Q: What is the target?

A: It is L-dopachrome isomerase from a land plant, possibly just one domain of it. The binder is a 125-residue nanobody, numbered sequentially along its chain. Every structure and outcome described here is computed rather than measured.

Q: Here are the starting sequences.

Target: MPTLNLYTNVPVDTVVASDILKDATKAVAKIIGKPESYVMILLNGSVPIAFAGTEAPAAYGELISIGGLGPSVNGKLSSTIAEILETKLSIDCSRFYIKFYDVQRSFFGFNGSTF

Nanobody: QVQLVESGGGLVQTGGSLRLSCAASGRTEDVWAIGWFRQAPGKEREFVSSIILLVDITFYANSVKGRFTISRDNAKNTVYLQMNSLKAEDTAVYYCAAFGLGRSRITRPDRYAYWGQGTQVTVSS

Folding the sequences together gives this model.
Amino acid sequence: MPTLNLYTNVPVDTVVASDILKDATKAVAKIIGKPESYVMILLNGSVPIAFAGTEAPAAYGELISIGGLGPSVNGKLSSTIAEILETKLSIDCSRFYIKFYDVQRSFFGFNGSTF
Amino acid sequence: QVQLVESGGGLVQTGGSLRLSCAASGRTEDVWAIGWFRQAPGKEREFVSSIILLVDITFYANSVKGRFTISRDNAKNTVYLQMNSLKAEDTAVYYCAAFGLGRSRITRPDRYAYWGQGTQVTVSS
């Protein structure tokens, strides 16, 4: 159920995308403390983004989770995802926003029902 | 206060292998990542590899991808750098360094708070 949705204006080839998806899955599962089998990562490349009036490499993320979020966890998530994006896509961490959403089980659908 | 001790350096022929070790002690709970850097004579320290300890996510410089592998032993607070297919260009002093929580840019040496004394790696033909 942890879901990370990433958008970037950087083009992402298939090999790099697979690498990012693997690393992001491991990071999200470990830091939040939930099984990898419930983690979903979406990576959207070549999306037009302007930040601070320029289209230089940038990214935006949303992380939705049923619990497991808080100031310490969110800081680790922000830092780790930023490192993945900087290392794999050359996106400077100062051009990356991520928003965290703590949601109730009844507002999260899975397997034809809710949690 | 984190102390880092490198070991495993030495002389090896081109195409050979070495495994470096970085043993961490002290307040290791404050360490987010361990990185390897190297410095050849007359050159600046350059990033080689790093591992984010909590999640075991690894990063490599392009010059070593496919040849070097970073890993760790959780029980021993030790990080390893397995170096295969060594080249003359790999000759350098290798340093391990510790990266604290709340920092970014894991490939930048100026972002690491604690450093080992270094271990010499010499690759001869």

Where is the site?

A: It covers two helical stretches of the target, Asp23 to Ile31 and Gly75 to Lys88, plus Cys93 in a loop. The nanobody's CDR1 meets the second stretch, CDR2 spans both, and CDR3 reaches along the second to the loop.

Q: The first step edits the nanobody with Ile52Tyr/Asp56Met/Ile106Val. What happens?

A: It ranks far worse than the parent sequence, the best design so far, and has no reliable placement on the target. In CDR2, Ile52 grazes target Thr80 and Asp56 makes a backbone hydrogen bond with target Lys26. In CDR3, Ile106 lies against target Glu83 and forms a backbone hydrogen bond to it. Tyrosine may crowd the interface, but the edits cannot be separated.

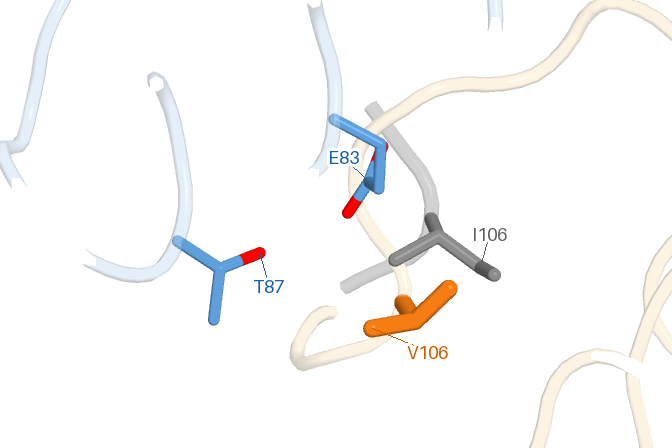
Ile106Val near Glu83 and Thr87, with the old side chain gray, the new one orange and target residues blue. Each close-up shows one of several predicted models, with close polar atoms joined by dashes; the text follows the consensus of the predictions, so the two can differ.

Q: What about Trp32Thr/Val55Leu/Arg103Leu?

A: This comes out far behind in the prediction, its position uncertain. In the parent sequence, CDR1's Trp32 rests on target Lys76, CDR2's Val55 nestles among target Ala27, Lys30 and Ile31, and CDR3's Arg103 has a backbone hydrogen bond with target Ser79. Losing the broad indole ring or enlarging residue 55 could spoil the fit.

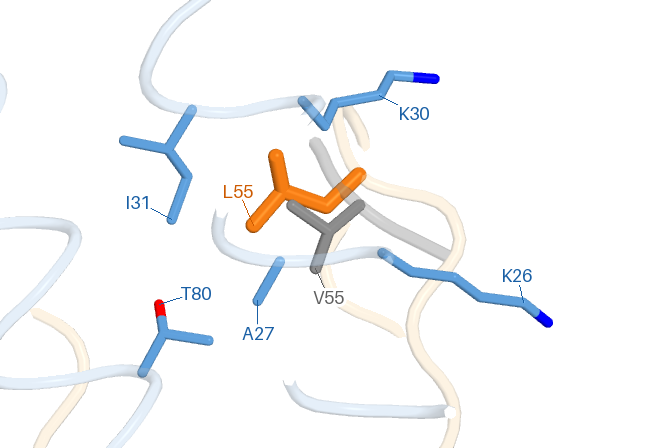
Val55Leu beside target Ala27, Lys30 and Ile31.

Q: And Val55Gln/Arg105Leu?

A: It ranks far worse, with no dependable docking. Glutamine brings a longer, polar chain to Val55's largely nonpolar niche. In CDR3, leucine cannot reproduce Arg105's salt bridge to target Asp92. Either change might matter.

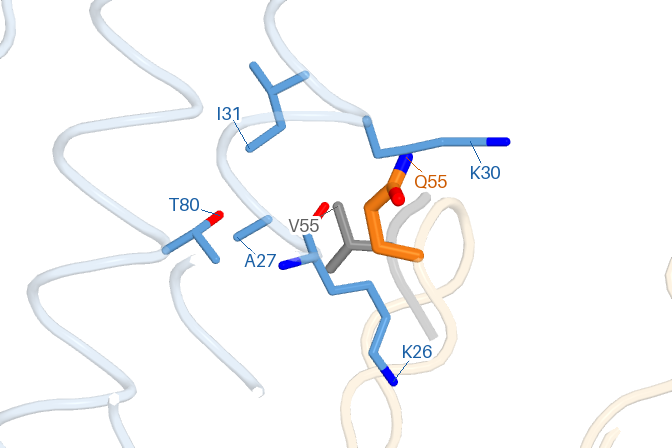
Val55Gln, laid onto the earlier design's pose, near target Ala27, Lys30 and Ile31.

Q: How does Val55Tyr/Arg103Lys fare?

A: The variant falls far behind in the prediction and cannot be placed with confidence. Lysine preserves the charge at 103, whereas tyrosine greatly enlarges residue 55. All three larger residues tried there accompany steep drops, which suggests limited room against the target helix.

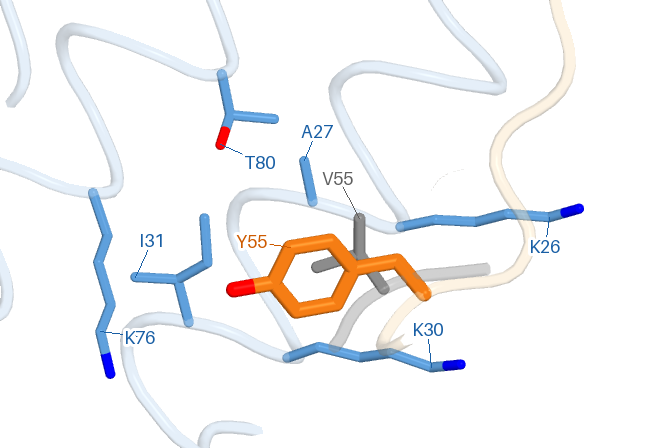
Val55Tyr with target Ala27, Lys30, Ile31 and Lys76.

Q: What does Trp32Tyr/Phe59Leu do?

A: It ranks about level, so the parent sequence stays. Tyr32 trades tryptophan's contact with target Lys76 for a hydrogen bond to target Thr80. In CDR2, Phe59 covers target Glu83, Ile84 and Thr87, while leucine keeps only Thr87. Arg103 also loses its hydrogen bond. The new polar contact may offset these losses.

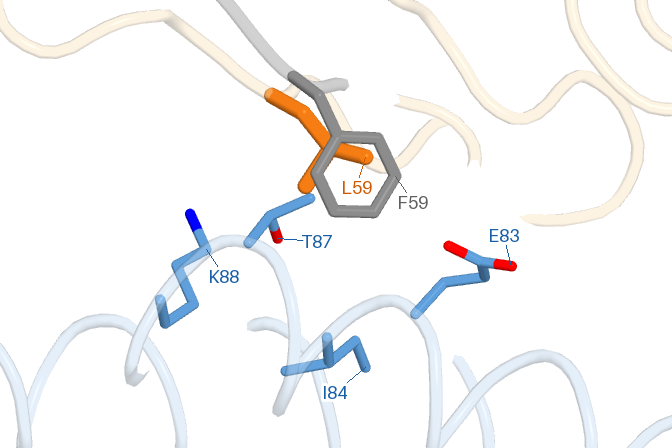
Phe59Leu facing target Glu83, Ile84 and Thr87.

Q: Next is Ser104Val/Ile106Met/Thr107Ala, all in CDR3.

A: This ranks better and becomes the parent sequence. Ser104 touches target Cys93, and valine extends that contact to target Ser79. Met106 retains both interactions with target Glu83, and Ala107 brushes that residue where threonine had no consistent contact. Added nonpolar surface plausibly helps, even though Arg103's hydrogen bond disappears.

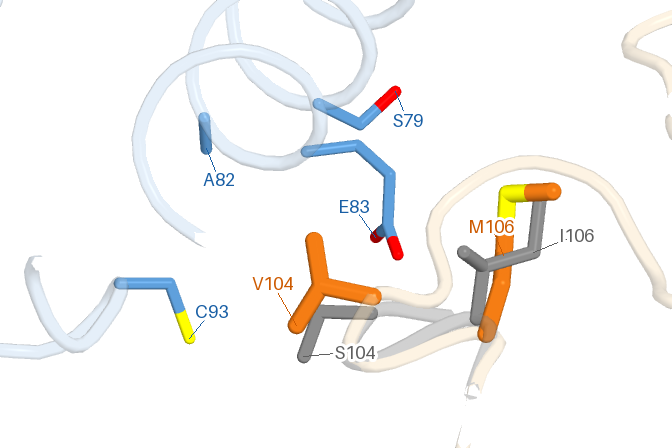
Ser104Val and Ile106Met near target Ser79, Glu83 and Cys93.

Q: What follows from Leu54Met/Leu101Ile?

A: The pair comes out ahead in the prediction and is carried forward. Residue 54, in CDR2, shifts from target Lys30 to Ile31, which Trp32 now reaches too. Residue 101, in CDR3, stays against target Lys76. Flexible methionine may help cover the hydrophobic isoleucine, though neither edit is tested alone.

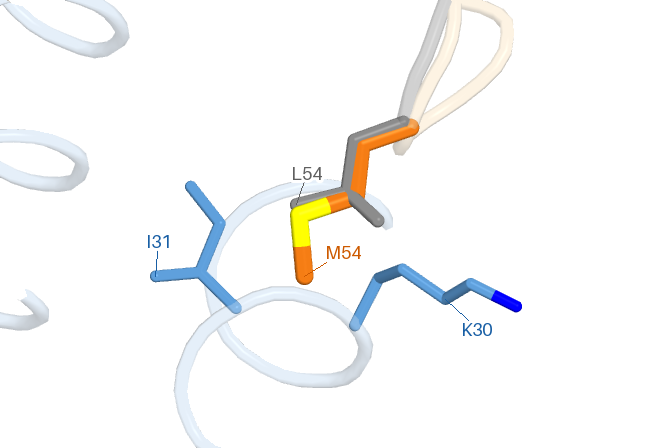
Leu54Met beside target Lys30 and Ile31.

Q: And Arg103Asn/Arg105Asn/Met106Phe?

A: It ranks far worse. Residue 103 still skims target Ser79, and both 105 and 106 keep their backbone hydrogen bonds to target Glu83. Asn105 gains a hydrogen bond to target Glu86 but gives up the Asp92 salt bridge and Cys93 contact. Removing two positive charges near this acidic patch may contribute, as may phenylalanine's bulk.

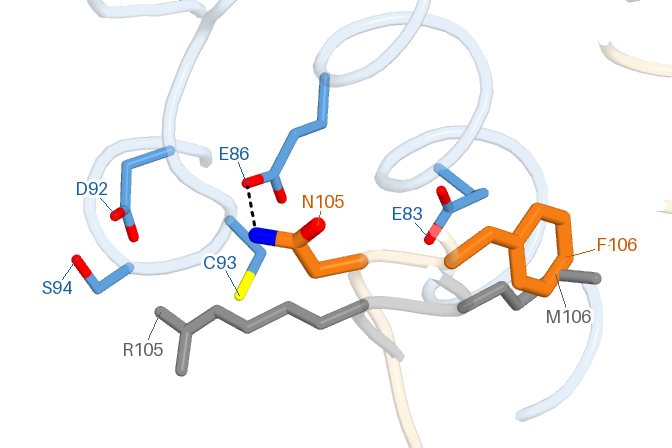
Arg105Asn and Met106Phe near target Glu83, Glu86, Asp92 and Cys93.

Q: What of Met54Asp/Ile57Lys/Arg103Leu?

A: The prediction puts it far behind, without a trustworthy binding mode. Met54 lies on target Ile31, and CDR2's Ile57 on target Asp23 and Ala27, while Arg103 has only a marginal contact. Burying charged groups where those two hydrophobic side chains sit is probably costly.

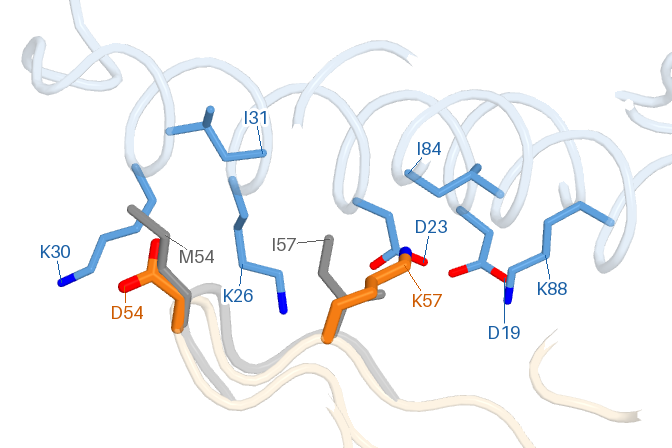
Ile57Lys and Met54Asp, laid onto the earlier design's pose, near target Asp23, Lys26 and Ile31.

Q: How about Met54Leu/Ile57Val/Ile101Pro?

A: It ranks worse. Leu54 moves from target Ile31 to Lys76, and Val57 keeps target Asp23 but swaps Ala27 for Ile84. Pro101 loses its hold on target Lys76. Arg103 settles against target Ser79, but Trp32 also leaves Ile31, so poorer coverage of that hydrophobic residue is one possible cause.

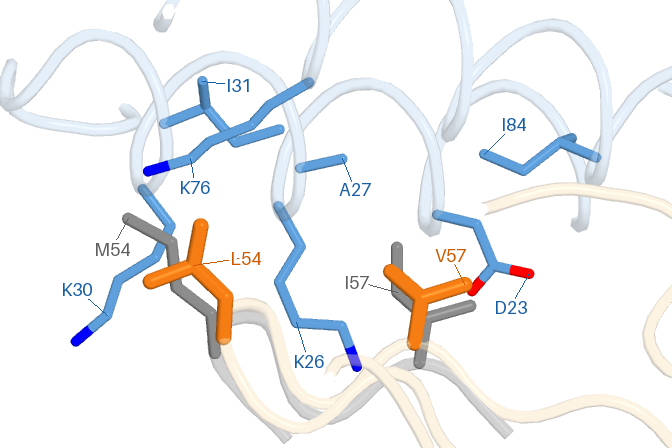
Ile57Val and Met54Leu among target Asp23, Ala27, Ile31, Lys76 and Ile84.

Q: What happens with Trp32Ser/Ile52Leu/Phe59Tyr?

A: It comes out far behind in the prediction, with no convincing complex. Serine is too small to span target Ile31 and Lys76 as Trp32 does, which seems the likeliest problem. Still, leucine changes the branching beside target Thr80, and tyrosine adds a hydroxyl near target Ile84 and Thr87.

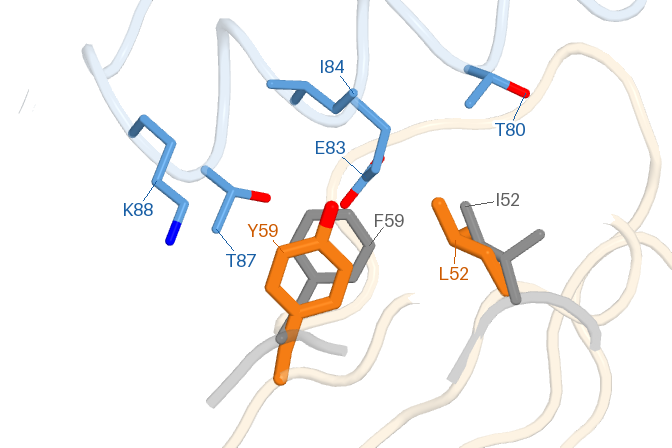
Phe59Tyr and Ile52Leu near target Thr80, Glu83, Ile84 and Thr87.

Q: And Val55Thr/Ile57Thr/Ile101Asp?

A: This ranks far worse, and its placement is unresolved. Three hydrophobic side chains turn polar together: two around target Ala27 and one against target Lys76. Aspartate could in principle pair with the lysine, but the combined loss of nonpolar surface may outweigh that.

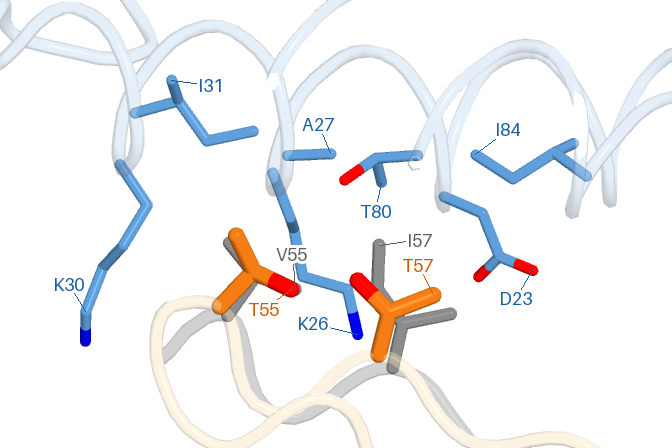
Val55Thr and Ile57Thr near target Asp23, Ala27, Lys30 and Ile31.

Q: What does Trp32Gln/Met106His give?

A: The variant lands far behind in the prediction, lacking a credible orientation. Glutamine removes the ring that meets target Ile31 and Lys76, and histidine puts a polar ring where methionine lies along target Glu83. Both may weaken the nonpolar fit.

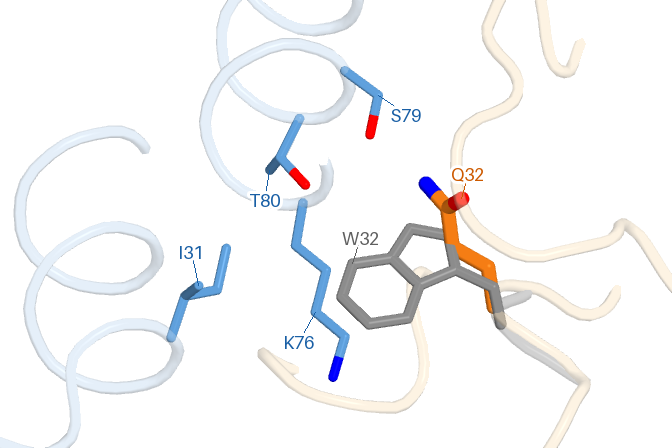
Trp32Gln near target Ile31, Lys76 and Thr80.

Q: Then Asp56Glu/Ile57Pro?

A: It ranks far worse, with no reliable docking. Asp56 makes the backbone hydrogen bond with target Lys26, and Ile57 touches target Asp23 and Ala27. Glutamate keeps the charge but adds length, while proline restricts the backbone and removes its amide hydrogen, possibly distorting CDR2.

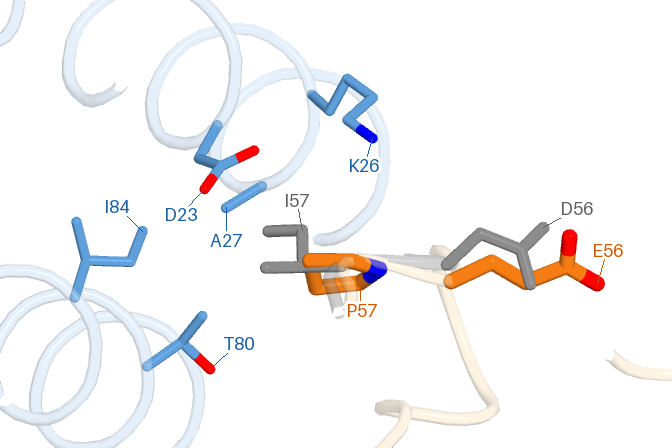
Ile57Pro and Asp56Glu, laid onto the earlier design's pose, near target Asp23, Lys26 and Ala27.

Q: What about Phe99Arg/Ile101Phe/Arg105Gly, in CDR3?

A: This comes out ahead in the prediction and is the new parent sequence. Phe99 has no lasting contact, but arginine forms a salt bridge with target Glu83. Phe101 covers target Ser79 as well as Lys76. Gly105 sheds arginine's contacts with target Asp92 and Cys93 yet keeps the backbone hydrogen bond to Glu83, so the Asp92 salt bridge is dispensable here.

Val104 moves from target Ser79 toward Ala82 and Glu83, while Trp32 leaves target Ile31 and Phe59 leaves target Ile84. Glycine may let the loop settle differently, but the credit is shared.

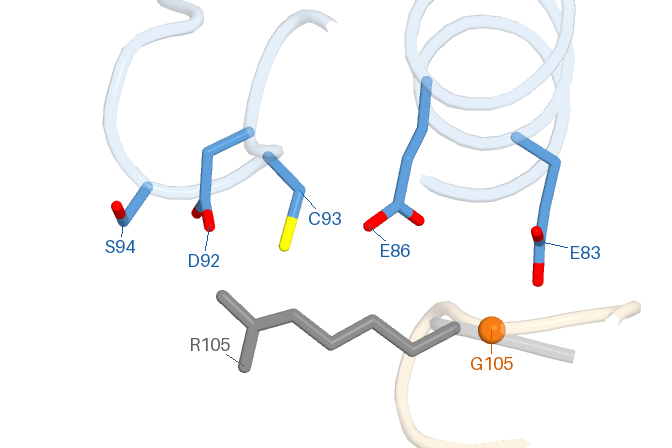
Arg105Gly near target Glu83, Asp92 and Cys93.

Q: How does Val55Thr/Met106Ile fare?

A: It ranks better, and both edits are kept. Threonine, similar to valine in shape, preserves the contacts with target Ala27, Lys30 and Ile31, so its earlier poor showing may reflect the accompanying edits. Ile106 holds target Glu83 as methionine does. Ile57 gains target Lys26, while framework Lys65 approaches the like-charged target Lys88. These small shifts do not clearly explain the gain.

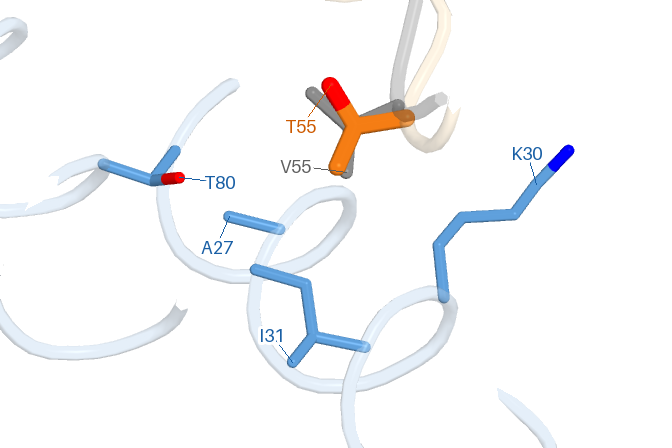
Val55Thr beside target Ala27, Lys30 and Ile31.

Q: And Trp32Met/Phe101Asn?

A: The prediction leaves it far behind. Neither replacement keeps a steady contact, whereas both rings lie against target Lys76 and Phe101 also meets Ser79. Arg99's salt bridge to target Glu83, which comes and goes between models, appears here without rescuing the design. Broad rings probably suit the lysine's hydrocarbon stem.

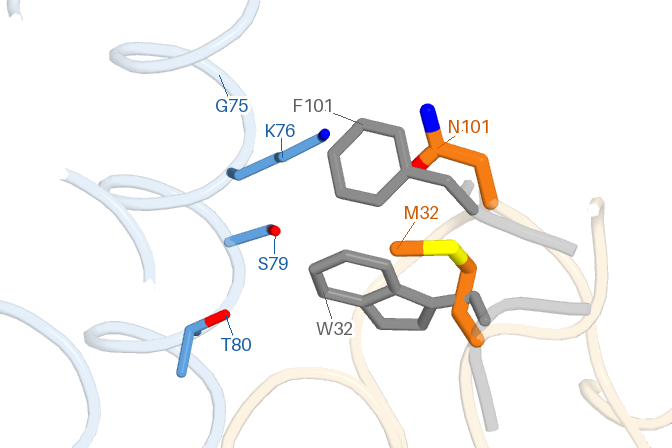
Phe101Asn and Trp32Met near target Lys76 and Ser79.

Q: What comes of Asp56Glu/Val104Met/Ile106Val?

A: It ranks far worse. Residue 56 only grazes target Lys26 in either form. Met104 adds target Ala82 to Glu83 and Cys93, but Val106 loses the backbone hydrogen bond to Glu83 while still touching it. Thr55 also slips off target Lys30, and Ile57 off Lys26. Those losses may outweigh Arg99's salt bridge and Lys65's retreat from target Lys88.

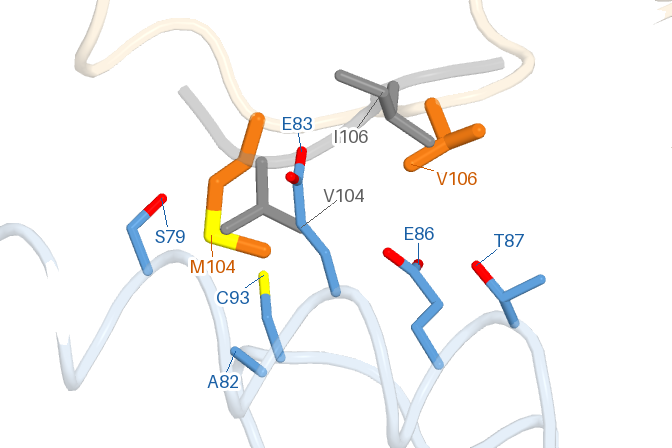
Val104Met and Ile106Val near target Ala82, Glu83 and Cys93.

Q: What about Trp32Pro/Gly105Arg?

A: It comes out far behind in the prediction, with no secure placement. Proline removes the indole from target Lys76, and arginine replaces the glycine whose backbone bonds to target Glu83. Earlier designs accommodate Arg105, making proline the stronger suspect, although CDR3 has since changed.

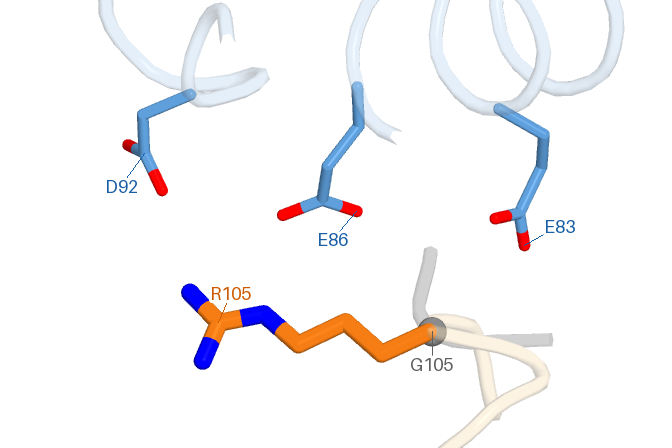
Gly105Arg, laid onto the earlier design's pose, near target Glu83, Glu86 and Asp92.

Q: Which design is best overall?

A: The one from the Val55Thr/Met106Ile step ranks far better than the start and has a confidently predicted interface. Its net edits are Leu54Met/Val55Thr/Phe99Arg/Leu101Phe/Ser104Val/Arg105Gly/Thr107Ala.

Final nanobody: QVQLVESGGGLVQTGGSLRLSCAASGRTEDVWAIGWFRQAPGKEREFVSSIILMTDITFYANSVKGRFTISRDNAKNTVYLQMNSLKAEDTAVYYCAARGFGRVGIARPDRYAYWGQGTQVTVSS

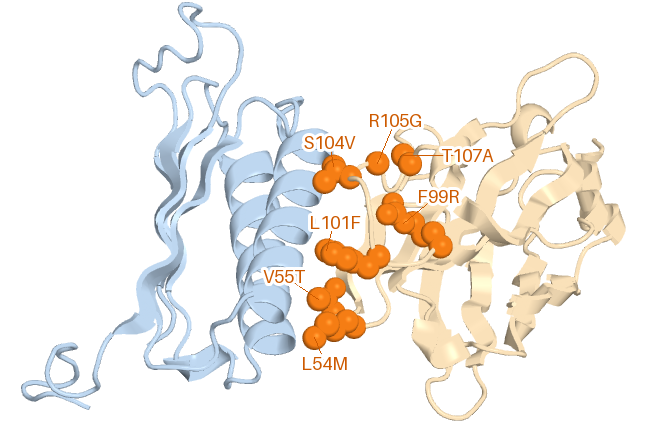
The final complex, with the target pale blue, the binder pale orange and side chains that differ from the start as orange spheres.

Q: What does this target want from a binder?

A: The predictions favor nonpolar cover over its helices and backbone hydrogen bonds to its Glu83. Around target Lys76, they favor aromatic residues at binder positions 32 and 101, with Met54 bridging to target Ile31. On the helix around target Ala27, they favor compact, branched threonine or valine at binder position 55 and hydrophobic isoleucine at 57. The binder's Phe59 covers target Glu83 and Thr87, its Val104 reaches Cys93, and its Gly105 and Ile106 supply the backbone bonds. Arg99 offers a complementary charge, though its salt bridge is inconsistent.

Designs fare poorly in the predictions with larger residues at binder position 55, nonaromatic ones at 32, charges at 54 and 57, polar ones at 57 or 101, valine at 106, or prolines at these loop contacts. Because every step combines edits, these preferences remain inferences.